The target was a thioredoxin-dependent peroxiredoxin.

Target sequence: MTNLTEGNKAPDFKTKDQNGKPVSLKDFRGKKVVLYFYPEDDTPTCTIQACNLRDNYSMLTQKGIIVLGVSPDNSKAHKKFEEKYEIPFTLLVDEEKKIIDKYGVWGEKDLYGRKYMGLHRTTFLIDEKGVIKKIFKKPRSKIHTQEILKAWEELQ

Starting minibinder sequence: ETHTVSYVSDDGLTVYLRAEDGKPEAKIFIFKGDDEGQPTELDKDLVLKLSKPITFTNDGIDFVLYRDKDGKLKLKIDDDIVTLVKEQ

The two are predicted to dock like this:
Amino acid sequence: MTNLTEGNKAPDFKTKDQNGKPVSLKDFRGKKVVLYFYPEDDTPTCTIQACNLRDNYSMLTQKGIIVLGVSPDNSKAHKKFEEKYEIPFTLLVDEEKKIIDKYGVWGEKDLYGRKYMGLHRTTFLIDEKGVIKKIFKKPRSKIHTQEILKAWEELQ
Amino acid sequence: ETHTVSYVSDDGLTVYLRAEDGKPEAKIFIFKGDDEGQPTELDKDLVLKLSKPITFTNDGIDFVLYRDKDGKLKLKIDDDIVTLVKEQ
Repeated sequence: MTNLTEGNKAPDFKTKDQNGKPVSLKDFRGKKVVLYFYPEDDTPTCTIQACNLRDNYSMLTQKGIIVLGVSPDNSKAHKKFEEKYEIPFTLLVDEEKKIIDKYGVWGEKDLYGRKYMGLHRTTFLIDEKGVIKKIFKKPRSKIHTQEILKAWEELQ
Repeated sequence: ETHTVSYVSDDGLTVYLRAEDGKPEAKIFIFKGDDEGQPTELDKDLVLKLSKPITFTNDGIDFVLYRDKDGKLKLKIDDDIVTLVKEQ
């Protein structure tokens, strides 16, 4: 689980998106950012989460909210995932897990009492100044946009 | 060109298989709830046919995927065994 808390400055990063285009977190100063971490493109829960955000994307954009998805998949996998599900937002490449490590979302998991290391599905709400305002450590993929919008409304 | 199938146990464990046309490996994901992890790559033909048990290790956890005498799909997780039913 991440050691970051609400009020922390969101760790900066530079990477590329599904089209190979350079992206930095600083590019989004002045905008509200949803930075969400998921384990792997085109798996059941990751798809449900992405599709929920897709289906509600117009509401997010009307409120000036930028959505960035992060996984250790490469650009080709992200592009395929985007095309298959018509994802309208940015998917960030983190093959070496540098962003994942900075945000502290790689950690111990449990399967039938057996410990292993993996990505913890986590969503960060980052304000216009780059400050973390909310952390969803257990986002509910089927209603995730609803959770996000409620949290932003409560923070106004 | 991508083929997927999910199997679930009574206690909510999911085995998710993903295979692509033209690639010799399939990816297998083993998880509970929405806690998907990193996959293991297995020989696609072995997984699809399951003519013999498939033994593999992921992150220090030992798995055996096999069909029992009645044709039921089983996953052995170290010493625990769960029965898998295809999810529609």

Every structure and outcome here reflects how a computational model saw the interface, and none was measured in a laboratory.

The first mutant changed binder Phe29 to Tyr, adding a hydroxyl to a ring on strand 3. The starting design could not be placed reliably on the target, so Phe29 had no known partners. Once the mutation was made, the predicted interaction was undermined. The mutant could not be placed either, leaving no contacts to explain the result, and the starting sequence remained the working design.

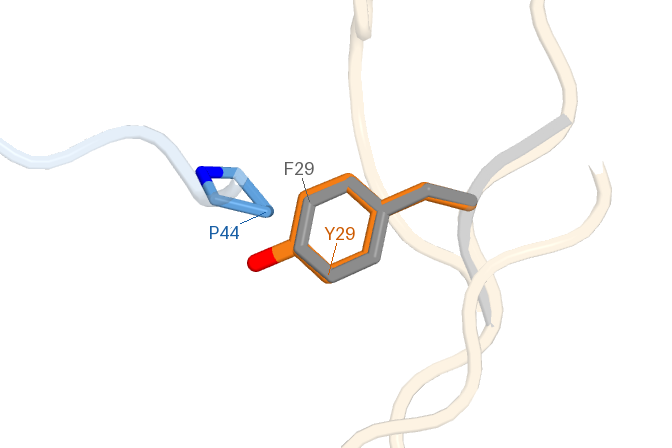
Phe29 to Tyr near target Pro44, with the old side chain in gray, the new one in orange and the target in blue. These views use one predicted model apiece and draw its polar contacts as dashes; the text counts only contacts that most of the models share.

Next came Asp59 to Val, in a binder loop whose partners were likewise unknown. This variant probably bound more strongly, according to the model, and became the working design. The binder now had a defined position, with Val59 against target Tyr116. A carboxylate is costly to strip of water, so removing the charge plausibly let the loop settle on the aromatic ring.

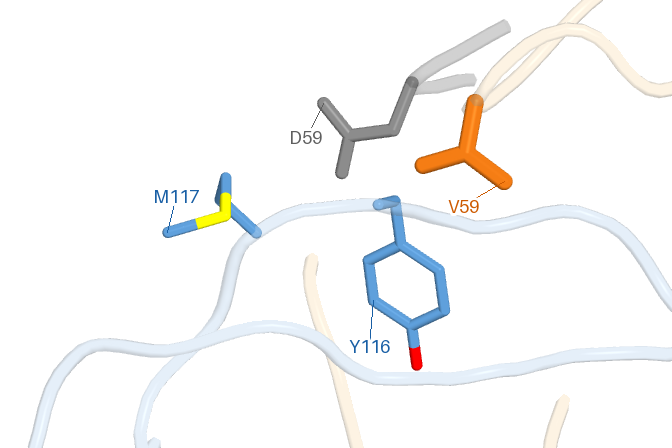
Asp59 to Val, shown with target Tyr116 and Met117.

Binder Pro39, on strand 4, rested against target Glu40 and was changed to Arg. In a word, the prediction was neutral, and proline stayed. Arg39 formed a salt bridge with Glu40, and binder Lys23 no longer sat near the like charge of target Lys80. Both looked helpful, but an ion pair exposed to water often barely repays the hydration it displaces.

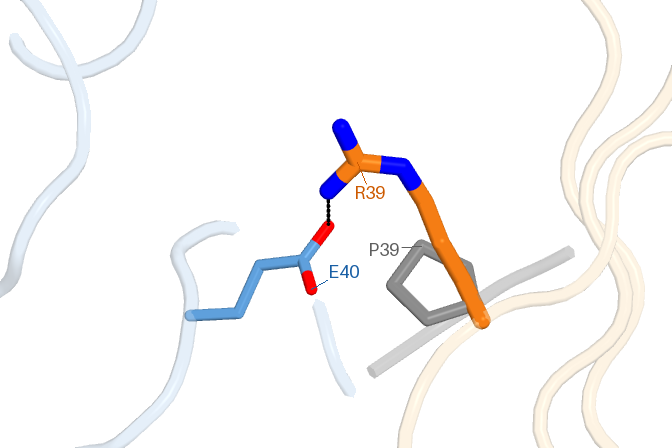
Pro39 to Arg, shown with target Glu40.

One mutant combined Asp34 to Thr, Asp35 to Gln and Gly60 to Glu. Loop residue Asp34 lay against target Thr45 and made a backbone hydrogen bond to target Arg121. Asp35, on strand 4, formed a salt bridge with target Lys109, while Gly60, in a loop, had no lasting partner. Following these mutations, the modelled complex was far less stable, and they were dropped. The binder lost its defined position. Removing the aspartates may have loosened its hold, though no single mutation could be blamed.

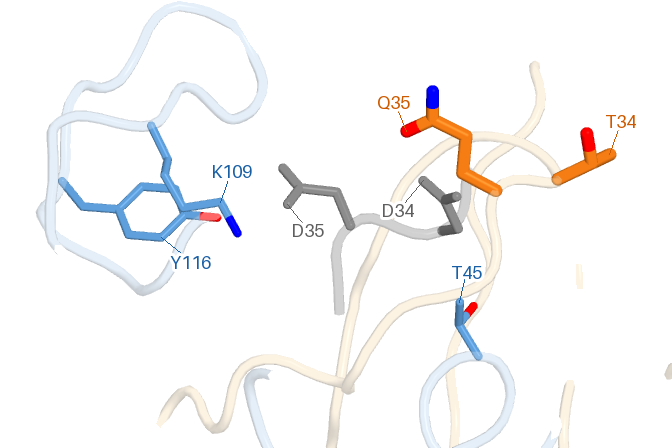
Asp34 to Thr and Asp35 to Gln, shown with target Thr45, Lys109 and Tyr116.

Asp80 to Tyr replaced a residue on binder strand 8 that made no consistent contact with the target. Predicted affinity increased relative to the working design, and the mutation was carried forward alongside Val59. The new ring lay against target Tyr112, suggesting that a larger side chain had turned an idle position into useful contact surface.

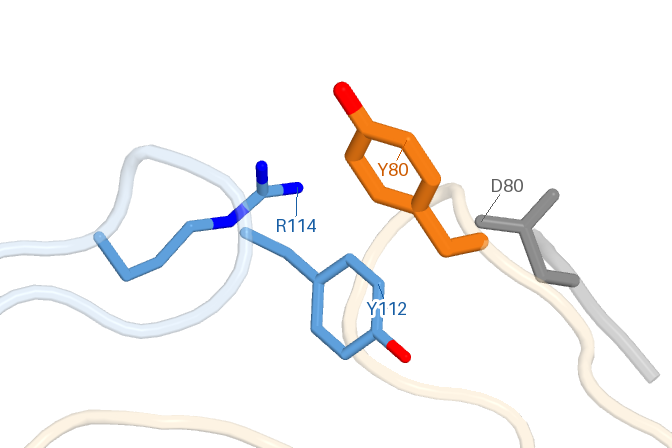
Asp80 to Tyr, shown with target Tyr112 and Arg114.

On binder strand 3, Lys32 leaned on target Leu111 and Tyr112. The Lys32 to Tyr form was predicted to perform worse than the working design and was set aside. Tyrosine kept both neighbours and added a hydrogen bond to Tyr112. Elsewhere, however, binder Tyr16, Arg18 and Glu20 lost their respective contacts with target Thr43, Asp41 and Lys80. Like charges also drew close, binder Arg18 to target Lys84 and binder Glu20 to target Asp42. These distant costs may have outweighed the local gain.

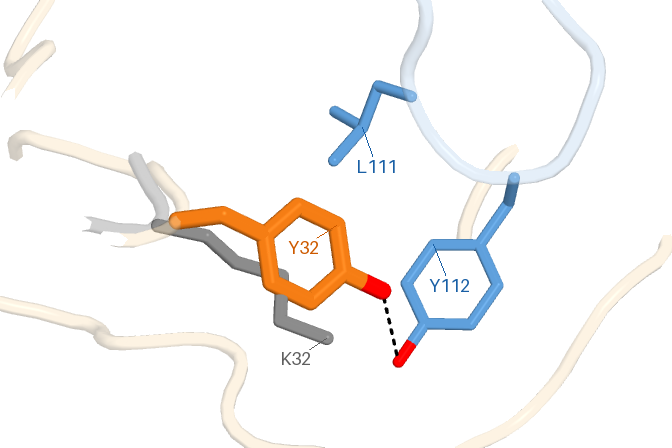
Lys32 to Tyr, shown with target Leu111 and Tyr112.

Asp79 to Ser altered a binder loop residue with no regular partner on the target. With this mutation made, the computed interaction was about as strong as in the working design, which kept Asp79. Serine found no partner either, consistent with the flat result. Binder Asp34 gained a backbone hydrogen bond to target Thr45, and binder Asp35 a salt bridge with target Arg121, without evident benefit.

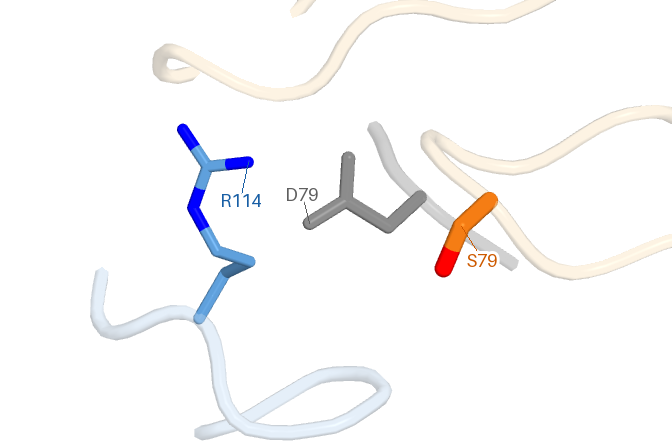
Asp79 to Ser, shown with target Arg114.

Arg18 to Val, Phe31 to Val and Ile61 to Met were tried together. Arg18, on strand 2, formed a salt bridge with target Glu40 and hydrogen bonds to the target backbone at Asp41 and Asp42. Phe31, on strand 3, covered target Pro44, and Ile61, on strand 6, met target Leu111 and Arg114. The variant was predicted to bind less strongly and was not kept. Met61 preserved its contacts, but Val18 only grazed Pro44, and Val31 only grazed target Thr45. The binder shifted, its Phe29 moving from Glu40 onto Pro44. The short valines were plausible causes, though neither was tested alone.

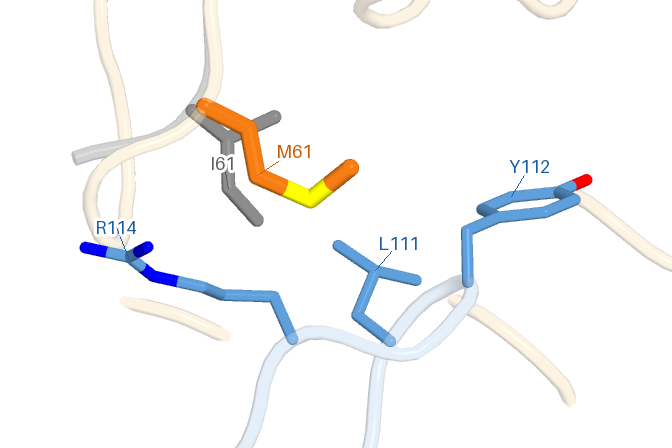
Ile61 to Met, shown with target Leu111, Tyr112 and Arg114.

The next mutant paired Leu13 to Val with Lys32 to Arg. Leu13, on strand 2, pressed against target Tyr112, while Lys32 touched both that ring and target Leu111. Summed up in a word, the prediction was worse, and neither mutation was retained. Both new side chains made only glancing contact with Tyr112, so looser packing around the ring was a likely cause.

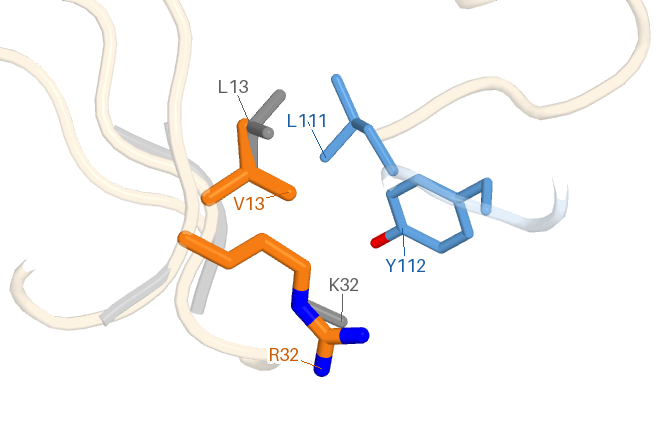
Lys32 to Arg and Leu13 to Val, shown with target Leu111 and Tyr112.

Asp11 to Tyr and Asp79 to Glu both fell in binder loops. Asp11 touched target Tyr112 and hydrogen bonded to it, whereas Asp79 had no steady partner. Following these mutations, the predicted complex was far less stable, and both were discarded. No reliable binding position emerged. Since position 79 had tolerated serine, suspicion fell on replacing the small hydrogen bond acceptor at 11 with a bulky ring, but the pairing left that unproven.

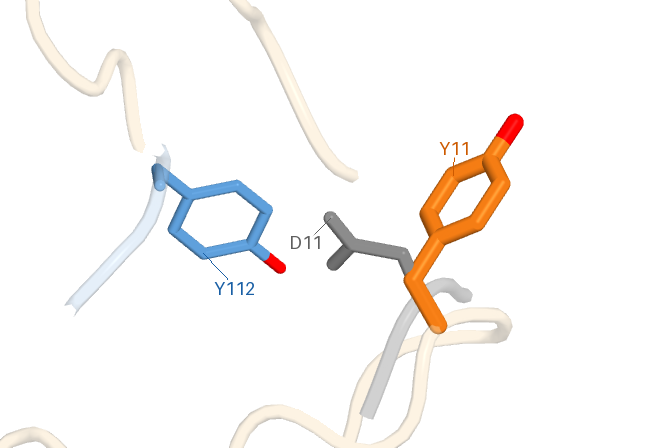
Asp11 to Tyr, shown with target Tyr112.

Leu13 to Ile changed only the shape of a binder side chain lying against target Tyr112. Computed affinity decreased sharply relative to the working design, so leucine stayed. The model could no longer settle on a placement. Isoleucine, like valine, branches next to the backbone, which suggested that this site needed leucine's particular shape as well as its hydrophobicity.

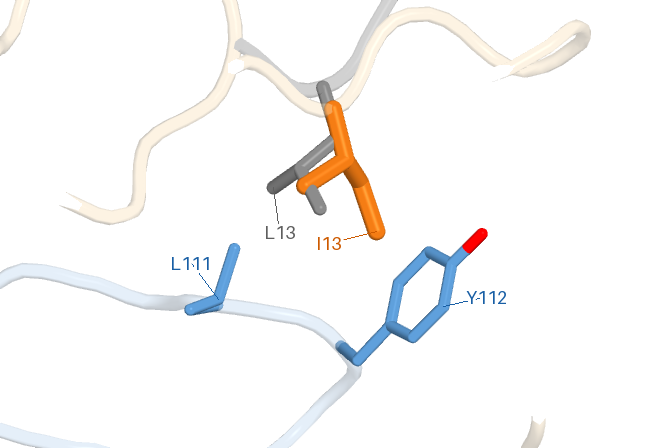
Leu13 to Ile, shown with target Leu111 and Tyr112.

Another mutant carried Arg18 to Glu, Asp35 to Glu and, in a loop, Asp78 to Gln. The original residues formed salt bridges with target Glu40, Lys109 and Arg114, respectively. In the model this form performed far worse than the working design, and it was rejected. It had no dependable position on the target. Reversing the charge at 18, opposite the acidic target stretch from Glu40 to Asp42, could have caused repulsion, although the other mutations may have contributed.

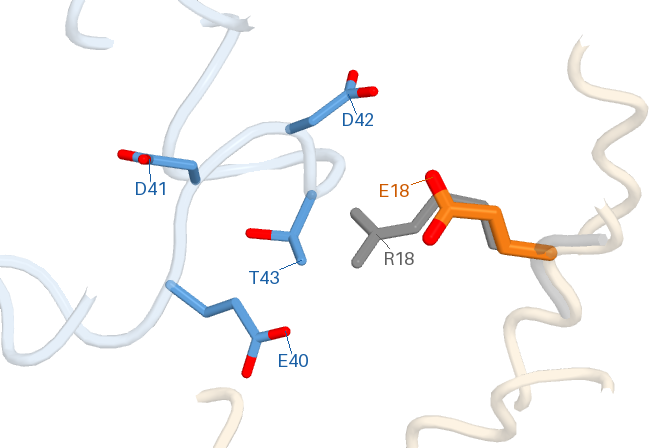
Arg18 to Glu, shown with target Glu40, Asp41, Asp42 and Thr43.

Glu36 to Thr came with Val59 to Asn and Tyr80 to Arg. Glu36, on strand 4, lay along target Thr43, Pro44 and Thr45, hydrogen bonding to Thr45 and pairing with target Arg121. Val59 and Tyr80 touched target Tyr116 and Tyr112, respectively. Once these mutations were made, the predicted interaction was essentially preserved, and the working design stood. Thr36 met target Pro39 and Thr43, binder Leu13 gained target Leu111, and Asn59 and Arg80 still lay against their tyrosines. Positions 59 and 80 thus seemed not to require strictly hydrophobic residues, unless gains and losses had cancelled.

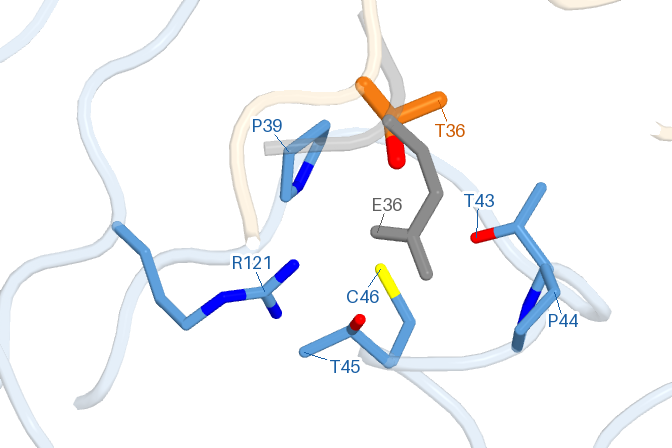
Glu36 to Thr, shown with target Pro39, Thr43, Pro44, Thr45, Cys46 and Arg121.

Leu13 to Val and Phe31 to Val were then combined, shortening side chains that rested on target Tyr112 and Pro44, respectively. By the model's estimate this variant probably bound less strongly, and it was dropped. Val13 still reached Tyr112, but Val31 left Pro44 and only brushed target Thr45. The binder shifted, bringing its Phe29 onto Pro44 and its Glu20 from target Lys80 to Lys84. Both mutants containing Val31 had moved this way, hinting that valine was too short to replace the ring.

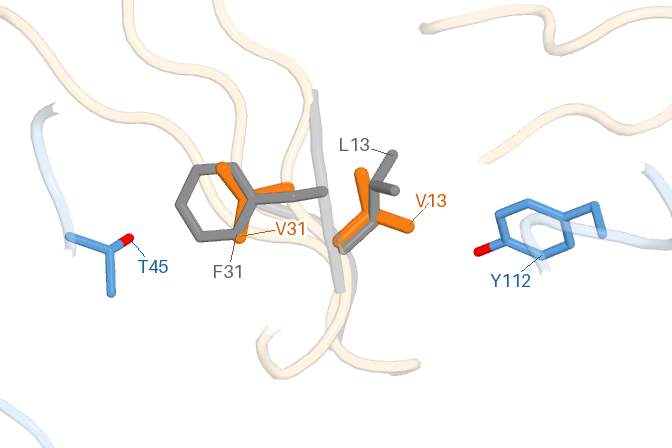
Leu13 to Val and Phe31 to Val, shown with target Thr45 and Tyr112.

Ser9 to Phe enlarged a residue on binder strand 1 that just skimmed target Tyr112. The one-word verdict on predicted binding was worse, and by a wide margin, so serine stayed. The mutant could not be placed with confidence. There may have been no room for a large ring among the binder residues already surrounding Tyr112.

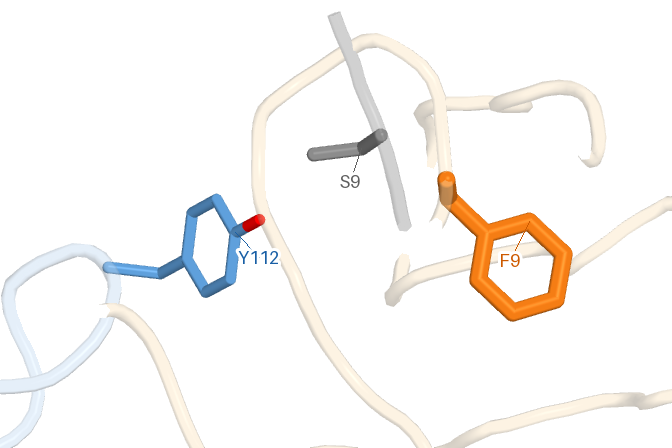
Ser9 to Phe, shown with target Tyr112.

Gln38 to Phe and Pro39 to Ser altered neighbours on strand 4. Gln38 scarcely reached target Glu40, while Pro39 sat against it. Following the mutations, the modelled complex was more stable, and both entered the working design. Phe38 lay against target Leu111 and Tyr116, and Ser39 had no lasting contact. The binder shifted much as the Val31 mutants had, so that movement was evidently not always harmful. New hydrophobic packing was a plausible source of the gain, although removing proline may also have relaxed the strand.

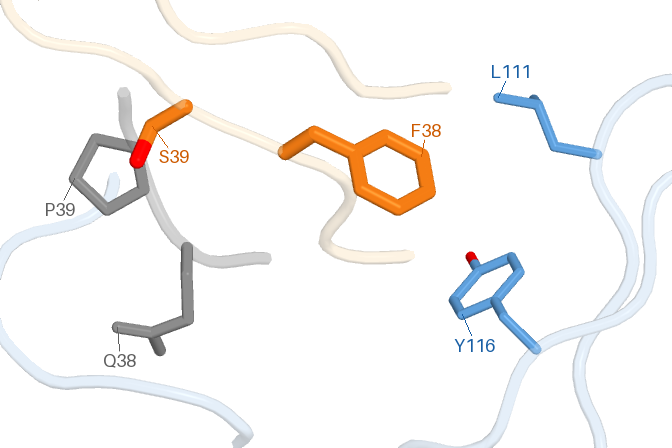
Gln38 to Phe and Pro39 to Ser, shown with target Leu111 and Tyr116.

Tyr16 to Glu, Phe31 to Glu and Val82 to Leu were made together. Tyr16, on strand 2, and Phe31 both touched target Pro44, while Val82, on strand 8, only just reached target Tyr112. Predicted affinity increased greatly over the working design, and all three were kept. Both glutamates maintained contact with Pro44, and Glu31 also hydrogen bonded to the backbone and side chain of target Thr45. Leu82 and binder Lys32 settled against Tyr112, while binder Asp35 and Glu36 gained hydrogen bonds to target Lys109 and Tyr116, respectively. Better polar pairing and fuller packing probably both helped, but their shares could not be separated.

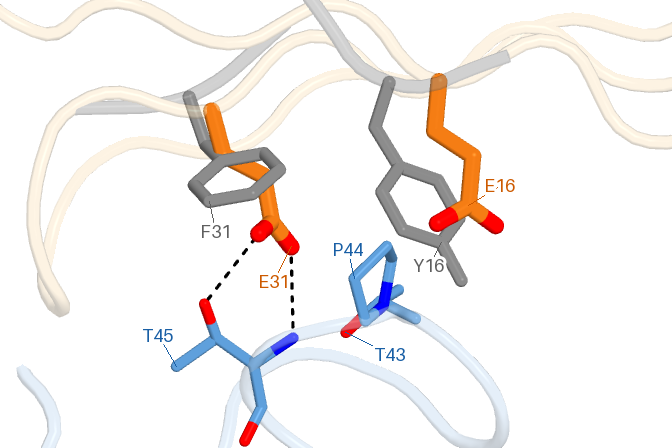
Phe31 to Glu and Tyr16 to Glu, shown with target Thr43, Pro44 and Thr45.

That mutant was the best design overall, with a confidently modelled interface and far better predicted binding than the start. It carried Tyr16 to Glu, Phe31 to Glu, Gln38 to Phe, Pro39 to Ser, Asp59 to Val, Asp80 to Tyr and Val82 to Leu.

Final sequence: ETHTVSYVSDDGLTVELRAEDGKPEAKIFIEKGDDEGFSTELDKDLVLKLSKPITFTNVGIDFVLYRDKDGKLKLKIDDYILTLVKEQ

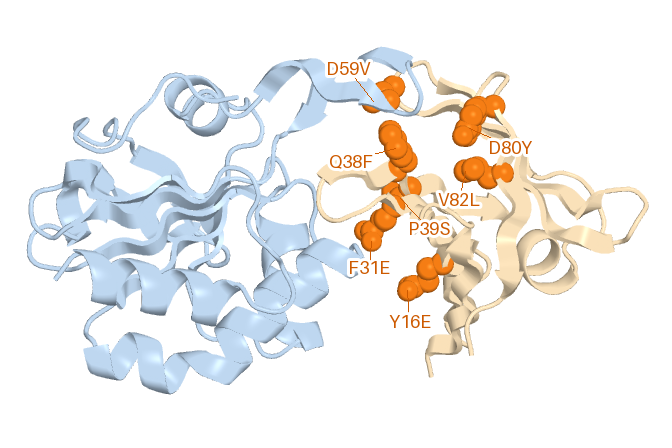
The whole final complex, with the target in pale blue, the binder in pale orange and the side chains that differ from the start as orange spheres.

The predictions favored a binder that closely covered target Leu111, Tyr112 and Tyr116. Binder Leu13, Lys32, Ile77, Tyr80 and Leu82 surrounded Tyr112, with Asp11 supplying a hydrogen bond, while Phe38, Val59, Ile61 and Phe63 covered the surface formed by Leu111 and Tyr116. Aromatic and aliphatic side chains suited this patch, although 59 and 80 also appeared to accept polar replacements for their original aspartates. At its edge, binder Asp78 and Asp79 matched the charge of target Arg114.

Along the target stretch from Glu40 to Thr45, the predictions favored side chains that combined reach with hydrogen bonding. Binder Glu16, Phe29 and Glu31 met Pro44, Glu31 and Asp34 engaged Thr45, Arg18 paired with Asp42, and Ser39 hydrogen bonded to Glu40.

They disfavored bulky rings at binder positions 9 and 32, branching next to the backbone at 13 and, in the starting design, tyrosine at 29. Combined mutations also cautioned against valine at 31 and against giving up Asp11, Arg18 or the Asp34 and Asp35 pair. An added salt bridge or hydrogen bond was not enough by itself, and every predicted improvement included new packing against target Tyr112 or Tyr116.